The target is the bacterial S23 ribosomal protein.

Target sequence (its residues carry no prefix): MRASAKGFEDLVVWQKAHQFVLAVYRLSRTFPRSEIYGLSSQFRRAAVSIAANIAEGFKKRSKADKLRFYNIAQGSIEESRYYLILVRDLEYGDVSELNRLIEEVSKLLESYSQVVRNSENKEVRI

Starting antibody Fv (heavy chain H: and light chain L:, each numbered sequentially): VH: EVQLVQSGAEVKKPGSSVKVSCKASGYTFNDASISWVRQAPGQGLEWMGVILPIYGSANYAQKFQGRVTITADESTSTAYMELSSLRSEDTAVYYCARSLPFQVVPLVYWGQGTLVTVSS VL: NFMLTQPHSVSESPGKTVTISCTRSSGKIGSSSVQWYQQRPGSAPTTVIYEDDKRLSGVPDRFSGSIDSSSNSASLTISGLKTEDEADYYCQSFDYSTFSLVFGGGTKLTVL

Computed backbone of the complex, before any changes:
């Protein structure tokens, strides 16, 4: 469905989340092989969840439904922050880029959530 | 009506810097990204970077990383592009361009362009 | 990082149809939206096509965009060519991994 896919793909917040996802895959590719089904898998799942929930929230018509999915995405952001702490403390790689990206995603998502929250229209497109 | 008005033409010497302004009106300044695109005489369009006014966060093309700084001043609804260590190859028309709200593409609204000439 | 390659120039007679190609060097053309811009001499660019195949308001329906997965390319097609269509045309896509806009090199359309 081209229109549905094009809708969320045009959003800055989704594009930044997607950038974060791609960077997580690049970094986690270098983790010890023993982590394939451990930290690598868990971190990738949390990262993907951020972008996926933004995309799903975009298609919801009601404020309450949109905010619910954006809140789930914020939860996955927090989970990802924890994994970045683990990557740093286990010395698995340089987390500076990902820390910067996750902060941008979090702030963009909060800004979008605030616009939705403050809208007088019960149905919003963003 | 959305308008982007850029500062006037500049003549610069090699090694100096230039700062071009782009004043926006007719929309909520923070809602949309501002890209900077340049075009050397007789050449194509070249993307330099984008600012996300919601955070003042900027992303730059690799070619310009370290030489370009893109900023925004919400209080004046103005974006700026500063290019340092100028060379003759930087002679170009510099455009600011704005997307639709909460998006970075398409570049729908364009400034009139600012000619920057770098000559020795 | 990817590049978008366009023919340097194309020409065709009034009333005919021209197609301008835009080929992506790595990764899939369909992985992000493709825009097309028109630039007449001395003017800023204007958007013709966005999201691969959508015309911006006011753009004549003789302009159309398409994606060809097999050649990894996008195309701008202009039918019923008019002399006013003589301009430079740029394709543009987005690189998510670097958060960057990528322009093609541009195509000069001459209407003879």
């Amino acid at each position: 469905m081209r229109a549905s896919a094009k809708g969320f793909e045009d959003l800055v917040v989704w594009q930044k989340a997607h950038q974060f996802v791609l960077a997580v895959y690049r970094l986690s590719r270098t983790f010890p092989r023993s982590e394939i089904y451990g930290l690598s898998s868990q971190f990738r799942r949390a990262a993907v969840s951020i972008a996926a929930n933004i995309a799903e929230g975009f298609k919801k018509r009601s404020k309450a439904d949109k905010l619910r999915f954006y809140n789930i995405a914020q939860g996955s952001i927090e989970e990802s922050r924890y994994y970045l702490i683990l990557v740093r403390d286990l010395e698995y790689g340089d987390v500076s880029e990902l820390n910067r990206l996750i902060e941008e995603v979090s702030k963009l998502l909060e800004s979008y959530s605030q616009v939705v929250r403050n809208s007088e229209n019960k149905e919003v497109r963003i | 009506e959305v308008q982007l008005v850029q500062s006037g033409a500049e003549v610069k010497k090699p090694g100096s810097s230039v700062k071009v302004s782009c004043k926006a009106s007719g929309y909520t300044f923070n809602d949309a990204s501002i890209s900077w695109v340049r075009q050397a005489p007789g050449q194509g369009l070249e993307w330099m970077g984008v600012i996300l006014p919601i955070y003042g966060s900027a992303n730059y093309a690799q070619k310009f990383q370290g030489r370009v700084t893109i900023t925004a001043d919400e209080s004046t609804s103005t974006a700026y592009m500063e290019l340092s260590s100028l060379r003759s190859e930087d002679t170009a028309v510099y455009y600011c361009a704005r997307s639709l709200p909460f998006q970075v593409v398409p570049l729908v609204y364009w400034g009139q362009g600012t000619l920057v000439t770098v000559s020795s | 990082n990817f590049m978008l390659t366009q023919p340097h120039s194309v020409s065709e007679s009034p009333g005919k149809t021209v197609t301008i190609s835009c080929t992506r060097s790595s990764g899939k053309i369909g992985s992000s939206s493709v825009q097309w811009y028109q630039q007449r001499p001395g003017s800023a660019p204007t958007t013709v096509i966005y999201e691969d195949d959508k015309r911006l308001s006011g753009v004549p329906d003789r302009f159309s965009g398409s994606i060809d997965s097999s050649s990894n390319s996008a195309s701008l097609t202009i039918s019923g060519l008019k002399t006013e269509d003589e301009a430079d045309y740029y394709c543009q896509s987005f690189d998510y991994s670097t958060f960057s806009l990528v322009f093609g090199g541009g195509t000069k359309l001459t209407v003879l």

Every structure and every effect on binding described here is a computed prediction, not a measurement.

## Design 1

Variant H:N59E+H:Q103N+L:K54R+L:F99E is predicted to be a severely compromised binder. In the parent, meaning the best design so far, H:N59 hydrogen-bonds to target K16, H:Q103 rests against D10, L:F99 covers Q15 and K16, and L:K54 grazes K6. The variant cannot be placed reliably on the target, so its contacts are unknown. Losing the L:F99 ring may cost more than new acids near K16 can repay.

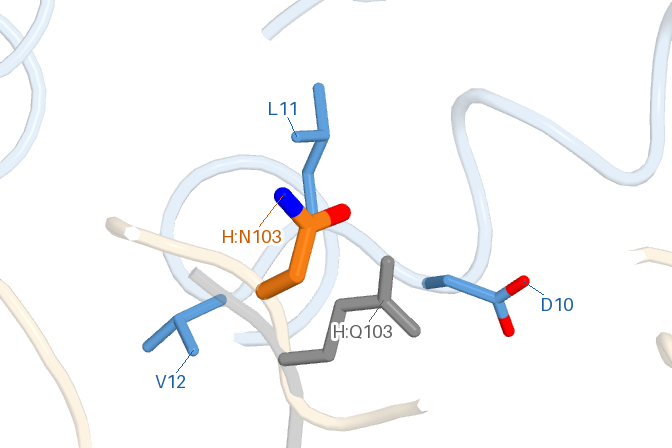
H:Q103N beside target D10, L11 and V12, with the old side chain gray, the new one orange and the target's residues blue. Dashes in these pictures mark polar contacts in a single prediction; a bond that most other predictions lack is treated as absent in the text.

## Design 2

The predicted effect of H:Y55F+H:F102I+L:G30D+L:S33D on binding is strongly detrimental. The parent's H:F102, in CDR-H3, nestles against Y112, V115 and I126 while its backbone hydrogen-bonds to V12 and Y112. H:Y55 lies along E104, K107 and L108, and both light-chain residues brush R2. No dependable pose emerges, but isoleucine may fill that hydrophobic patch less well than a flat ring.

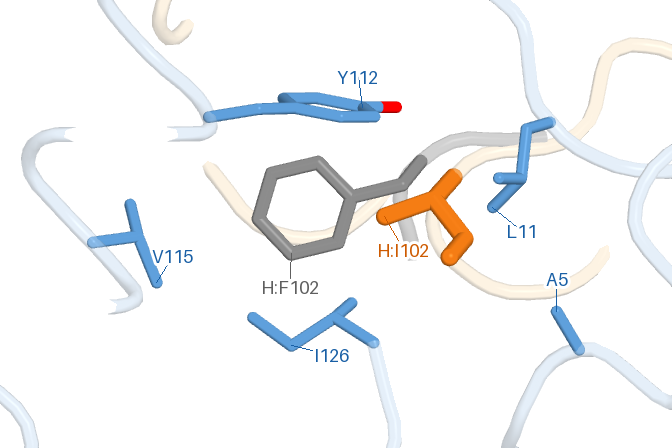
H:F102I among target L11, Y112, V115 and I126.

## Design 3

With H:L52Y+H:V104E, the antibody is expected to bind much less tightly. H:L52 sits against V12 in the parent, and H:V104 lies just within reach of D10, V12 and Q15. The new arrangement is unresolved. Tyrosine could crowd V12, and glutamate could be repelled by D10.

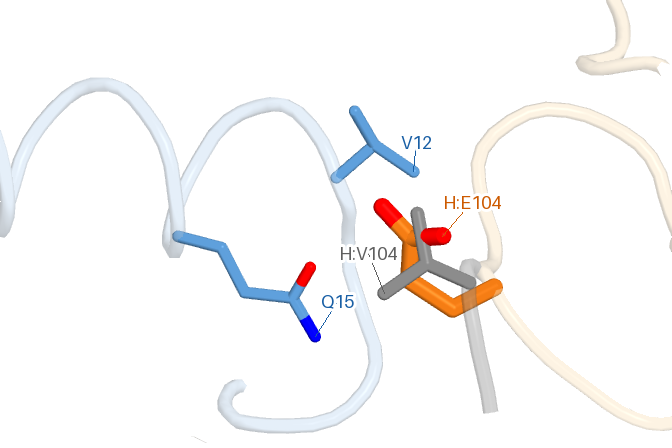
H:V104E beside target V12 and Q15.

## Design 4

Variant H:N59D+H:F102A+L:T98Q+L:F99Q is modelled as a far poorer binder, with no settled pose. L:T98 only skims Q19 in the parent, but the other swaps alter the hydrogen-bond partner of K16 and remove two aromatic rings from the interface. The lost packing surface is a plausible cause.

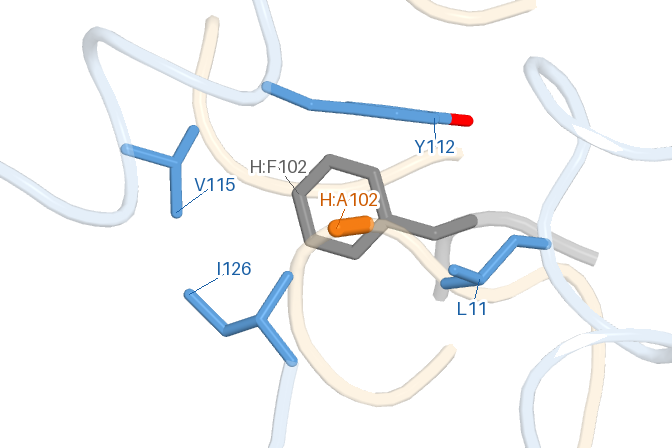
H:F102A facing target L11, Y112, V115 and I126.

## Design 5

The computed effect of L:D52Q+L:Y96W on binding is detrimental. Neutral glutamine cannot keep the salt bridge from L:D52 to R2, and tryptophan needs more room than L:Y96 occupies against W14, Q15 and H18. Either could matter, and the variant's structure is too uncertain to tell.

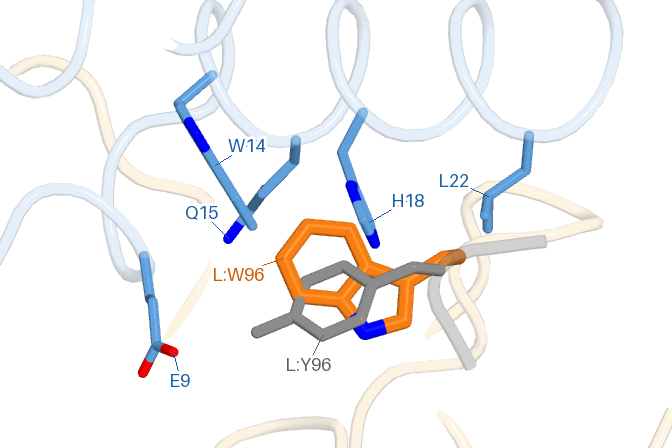
L:Y96W near target W14, Q15 and H18.

## Design 6

With L:T98E+L:F99Y, the antibody is expected to bind about as tightly as the parent. In CDR-L3, L:Y99 keeps the packing on Q15 and K16 and adds a hydrogen bond to Q15, while L:E98 finds no lasting partner. L:Y96 trades its H18 contact for a bond to the E9 backbone, and H:F102 reaches S111. Keeping a ring at L:99 appears tolerable, but neither swap is carried forward.

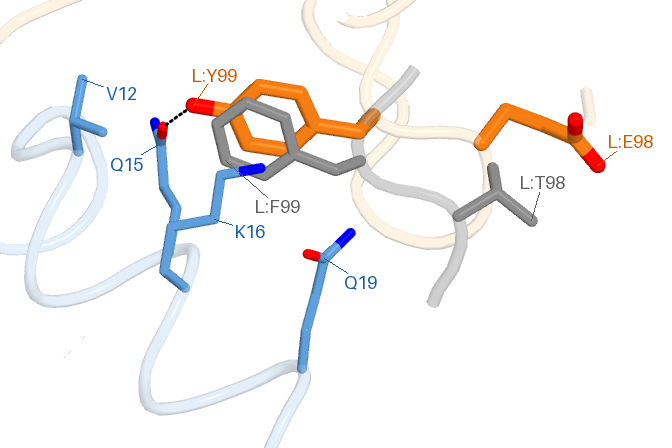
L:T98E+L:F99Y beside target V12, Q15, K16 and Q19.

## Design 7

Variant H:Y55F+H:V104D behaves in the prediction as a badly compromised binder. One swap removes the hydroxyl from the ring lying along E104, K107 and L108, and the other puts an acid near D10. There is no trustworthy pose, though charge repulsion would fit both this result and design 3.

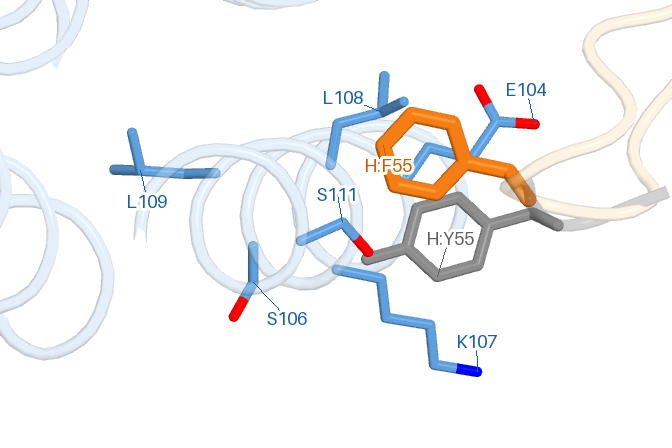
H:Y55F laid onto the parent's pose, near target E104, K107, L108 and S111.

## Design 8

The predicted effect of H:N59Y+H:V104T on binding is favorable. H:Y59, in CDR-H2, gives up asparagine's hydrogen bond to K16 but packs against both K16 and E104 and hydrogen-bonds to E104. Where valine hardly met the target, H:T104 makes a backbone-to-backbone hydrogen bond with D10 and both touches and hydrogen-bonds to Q15. Target K6 also gains a salt bridge from L:D52 and a backbone hydrogen bond from L:S32.

Threonine keeps valine's size while adding an uncharged hydroxyl, which probably suits this polar spot, and tyrosine is long enough to span two target segments. Their separate contributions are unknown, and both pass into the new parent.

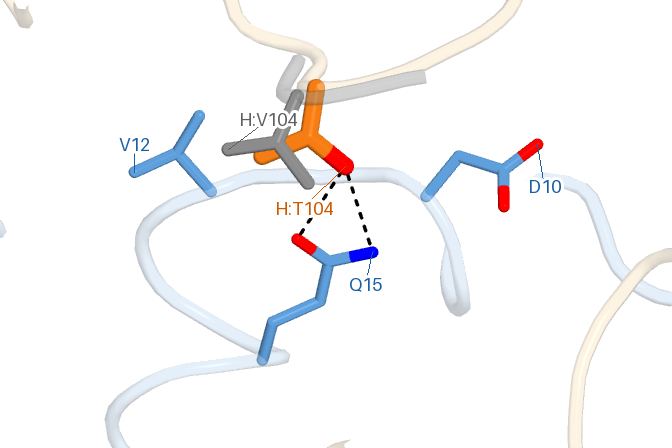
H:V104T next to target D10, V12 and Q15.

## Design 9

With H:F102E+H:Q103D, binding is expected to be far weaker. The swaps put one acid where phenylalanine met Y112, V115 and I126, and another where glutamine met D10 and L11. The variant has no clear placement, but burying a charge and approaching a like charge are both usually costly.

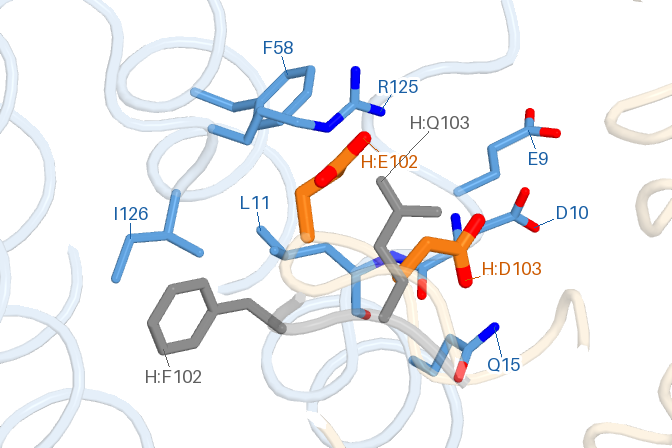
H:F102E+H:Q103D laid onto the parent's pose, near target D10, L11, R125 and I126.

## Design 10

Variant H:T104R+L:D53N+L:K54Q+L:S97D is predicted to be a much weaker binder, and its contacts cannot be assigned. In the parent, L:D53 and L:K54 merely skirt the target's N-terminus, and the L:S97 backbone hydrogen-bonds to Q19. Arginine may be too long for the place threonine holds between D10 and Q15.

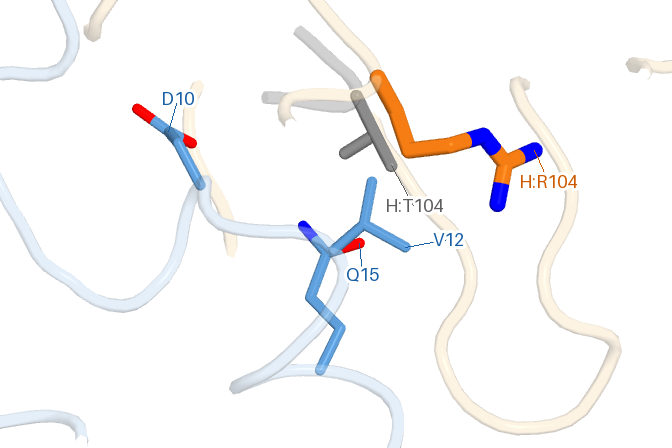
H:T104R beside target D10, V12 and Q15.

## Design 11

The modelled effect of H:L52M+H:Q103E+L:S33H+L:Q35S on binding is unfavorable. H:M52 still touches V12, L:H33 extends serine's hydrogen bonding from D10 to E9 as well, and L:S35 drops a marginal D10 contact. H:E103, however, brings a negative charge up to D10. The pose shifts, H:F102 loses I126, and L:S32 and L:D52 lose contacts with K6. Repulsion and displacement may outweigh what histidine adds.

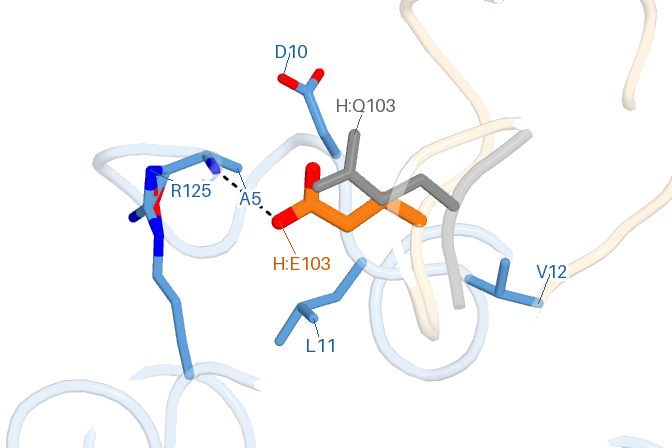
H:Q103E near target D10, L11 and V12.

## Design 12

With H:F102I+L:S31E+L:D53I+L:F94N, the antibody is expected to bind far less tightly. H:I102 still reaches Y112, V115 and I126, but the backbone hydrogen bond to V12 is gone. L:N94 retains little of phenylalanine's contact with Q15, and H:T104 stops packing there too. L:E31 only grazes E9, while L:I53 picks up A3. The losses at V12 and Q15 seem the likeliest causes.

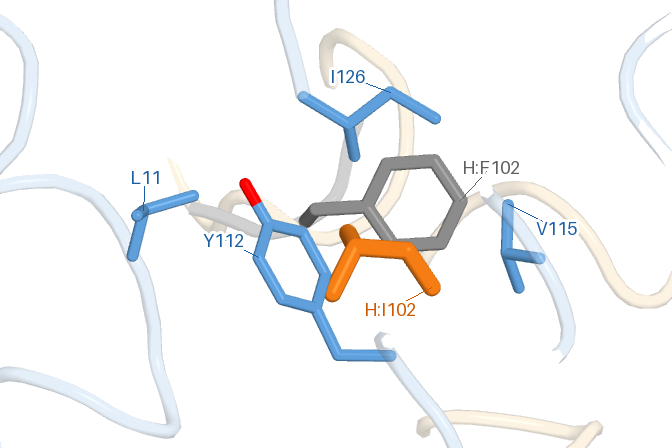
H:F102I against target L11, Y112, V115 and I126.

## Design 13

Variant H:Y59F+L:F99L is computed to be a greatly compromised binder, without a reliable pose. Both swaps look conservative, yet the first deletes the hydroxyl available to bond with E104 and the second removes the ring over Q15 and K16. Hydrophobicity alone appears insufficient at one or both positions.

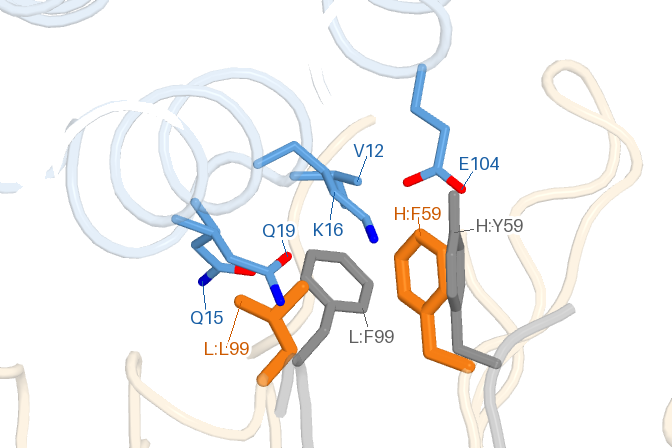
H:Y59F+L:F99L beside target Q15, K16 and E104.

## Design 14

The predicted effect of H:Q103G+H:T104I+L:I29V+L:E51D on binding is very damaging. Glycine removes the side chain that met D10 and L11, and isoleucine has no hydroxyl to offer Q15. The parent's L:I29 makes no stable contact, and L:E51D keeps an acid at a position near D10. With the new geometry undetermined, the CDR-H3 swaps are suspects only.

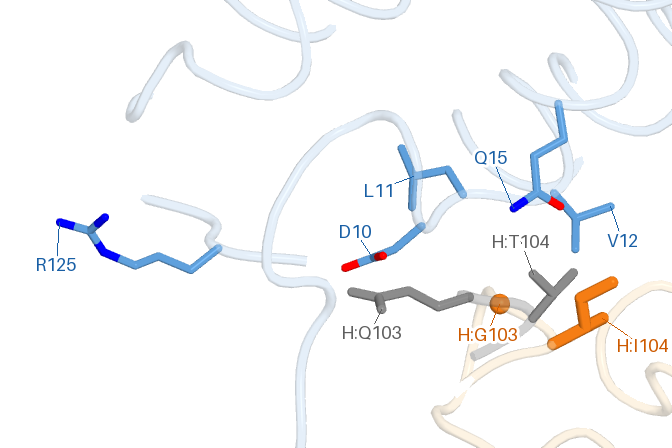
H:Q103G+H:T104I near target D10, L11, V12 and Q15.

## Design 15

With H:I54L+L:D53E, the antibody is expected to bind more tightly. In CDR-H2, H:L54 touches S111 and V115, where isoleucine touched S111 and Y112. L:E53 loses aspartate's faint contacts with M1 and A3. Target K6 gains packing from L:E51 but loses backbone hydrogen bonds from L:G30 and L:S32. Leucine's branching may fit the helix better, although the contacts do not clearly explain the gain. Both swaps join the parent.

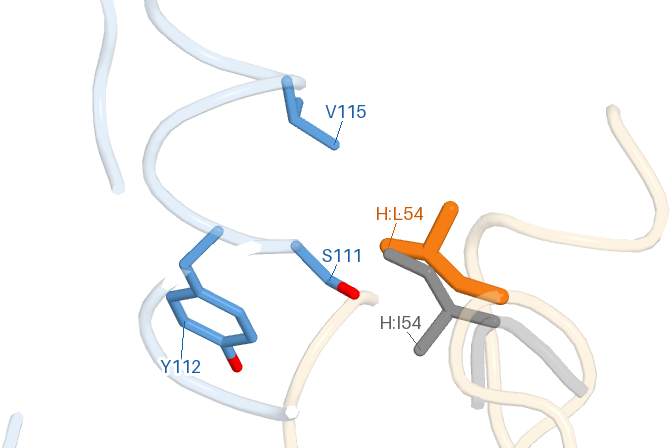
H:I54L along target S111, Y112 and V115.

## Design 16

Variant H:Y55P+L:F94L is predicted to be a compromised binder. H:P55 meets K107 and L108 in place of tyrosine's L108 and S111, and L:L94 still touches Q15. The pose moves, however, and H:T104 loses its backbone bond to D10 and its hold on Q15. New contacts from L:Y96 to E9 and Q19, and from L:F99 to V12, apparently do not compensate.

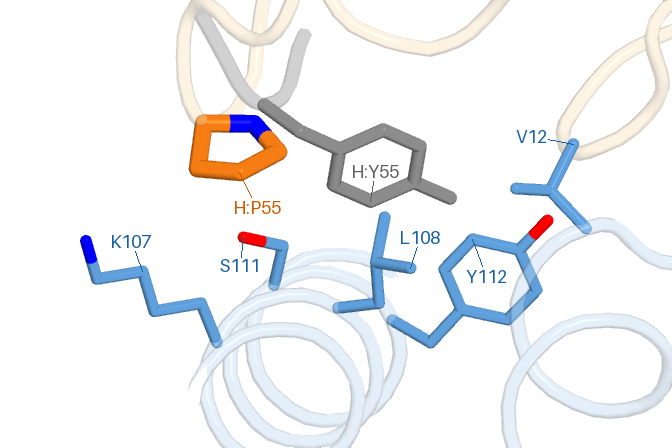
H:Y55P beside target K107, L108 and S111.

## Design 17

The computed effect of H:Y55P+L:D52Q+L:K54E+L:S97Y on binding is favorable. H:P55 keeps tyrosine's contacts with L108 and S111 and adds K107. In CDR-L2, L:Q52 gives up the salt bridge to K6 and L:E54 takes it over, where lysine had no steady partner. L:Y97 keeps the backbone hydrogen bond to Q19, and its larger side chain reaches L22. H:L54 loses S111, but H:L100 now meets A3 and S4, and L:Y50 meets A3.

All four swaps are kept. H:Y55P and L:D52Q each appeared earlier in a design predicted to bind less well, so a poor combination does not rule out its members.

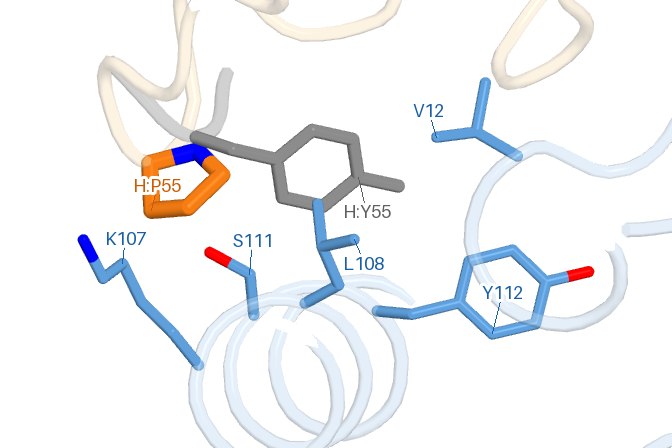
H:Y55P with target V12, K107, L108, S111 and Y112.

## The resulting antibody

Design 17 is the best overall, with a confidently modelled interface and far better predicted binding than the starting antibody. It carries H:I54L+H:Y55P+H:N59Y+H:V104T+L:D52Q+L:D53E+L:K54E+L:S97Y.

Final sequence: VH: EVQLVQSGAEVKKPGSSVKVSCKASGYTFNDASISWVRQAPGQGLEWMGVILPLPGSAYYAQKFQGRVTITADESTSTAYMELSSLRSEDTAVYYCARSLPFQTVPLVYWGQGTLVTVSS VL: NFMLTQPHSVSESPGKTVTISCTRSSGKIGSSSVQWYQQRPGSAPTTVIYEQEERLSGVPDRFSGSIDSSSNSASLTISGLKTEDEADYYCQSFDYYTFSLVFGGGTKLTVL

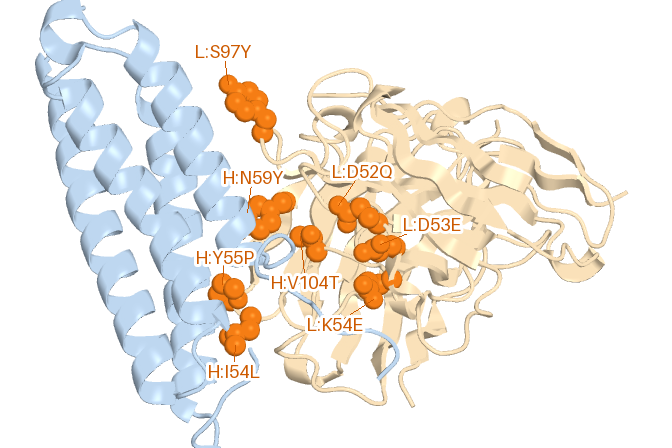
The whole final complex, with the target pale blue, the antibody pale orange and side chains that differ from the start as orange spheres.

## What the target wants

Because every swap is tested alongside others, preferences at single positions are inferences. In CDR-H3, the predictions favor phenylalanine at H:102 against Y112, V115 and I126, with its backbone bonded to V12. Beside it they favor neutral glutamine at H:103 against D10, and a small hydroxyl-bearing threonine at H:104 linking D10 and Q15.

Along the helix from W14 to L22, they favor aromatic rings at L:94, L:96, L:97 and L:99, with tyrosine at H:59 bridging K16 and E104. Nonpolar H:L52 suits V12, and compact H:P55 can serve against K107, L108 and S111. Target K6 appears best met by an acid in CDR-L2, here L:E54.

The predictions argue against acids at H:102 through H:104, arginine or isoleucine at H:104, and removing the rings at H:102, L:94 or L:99. They also disfavor combinations that add peripheral contacts while loosening the hold of CDR-H3 on D10, V12, Q15 or I126.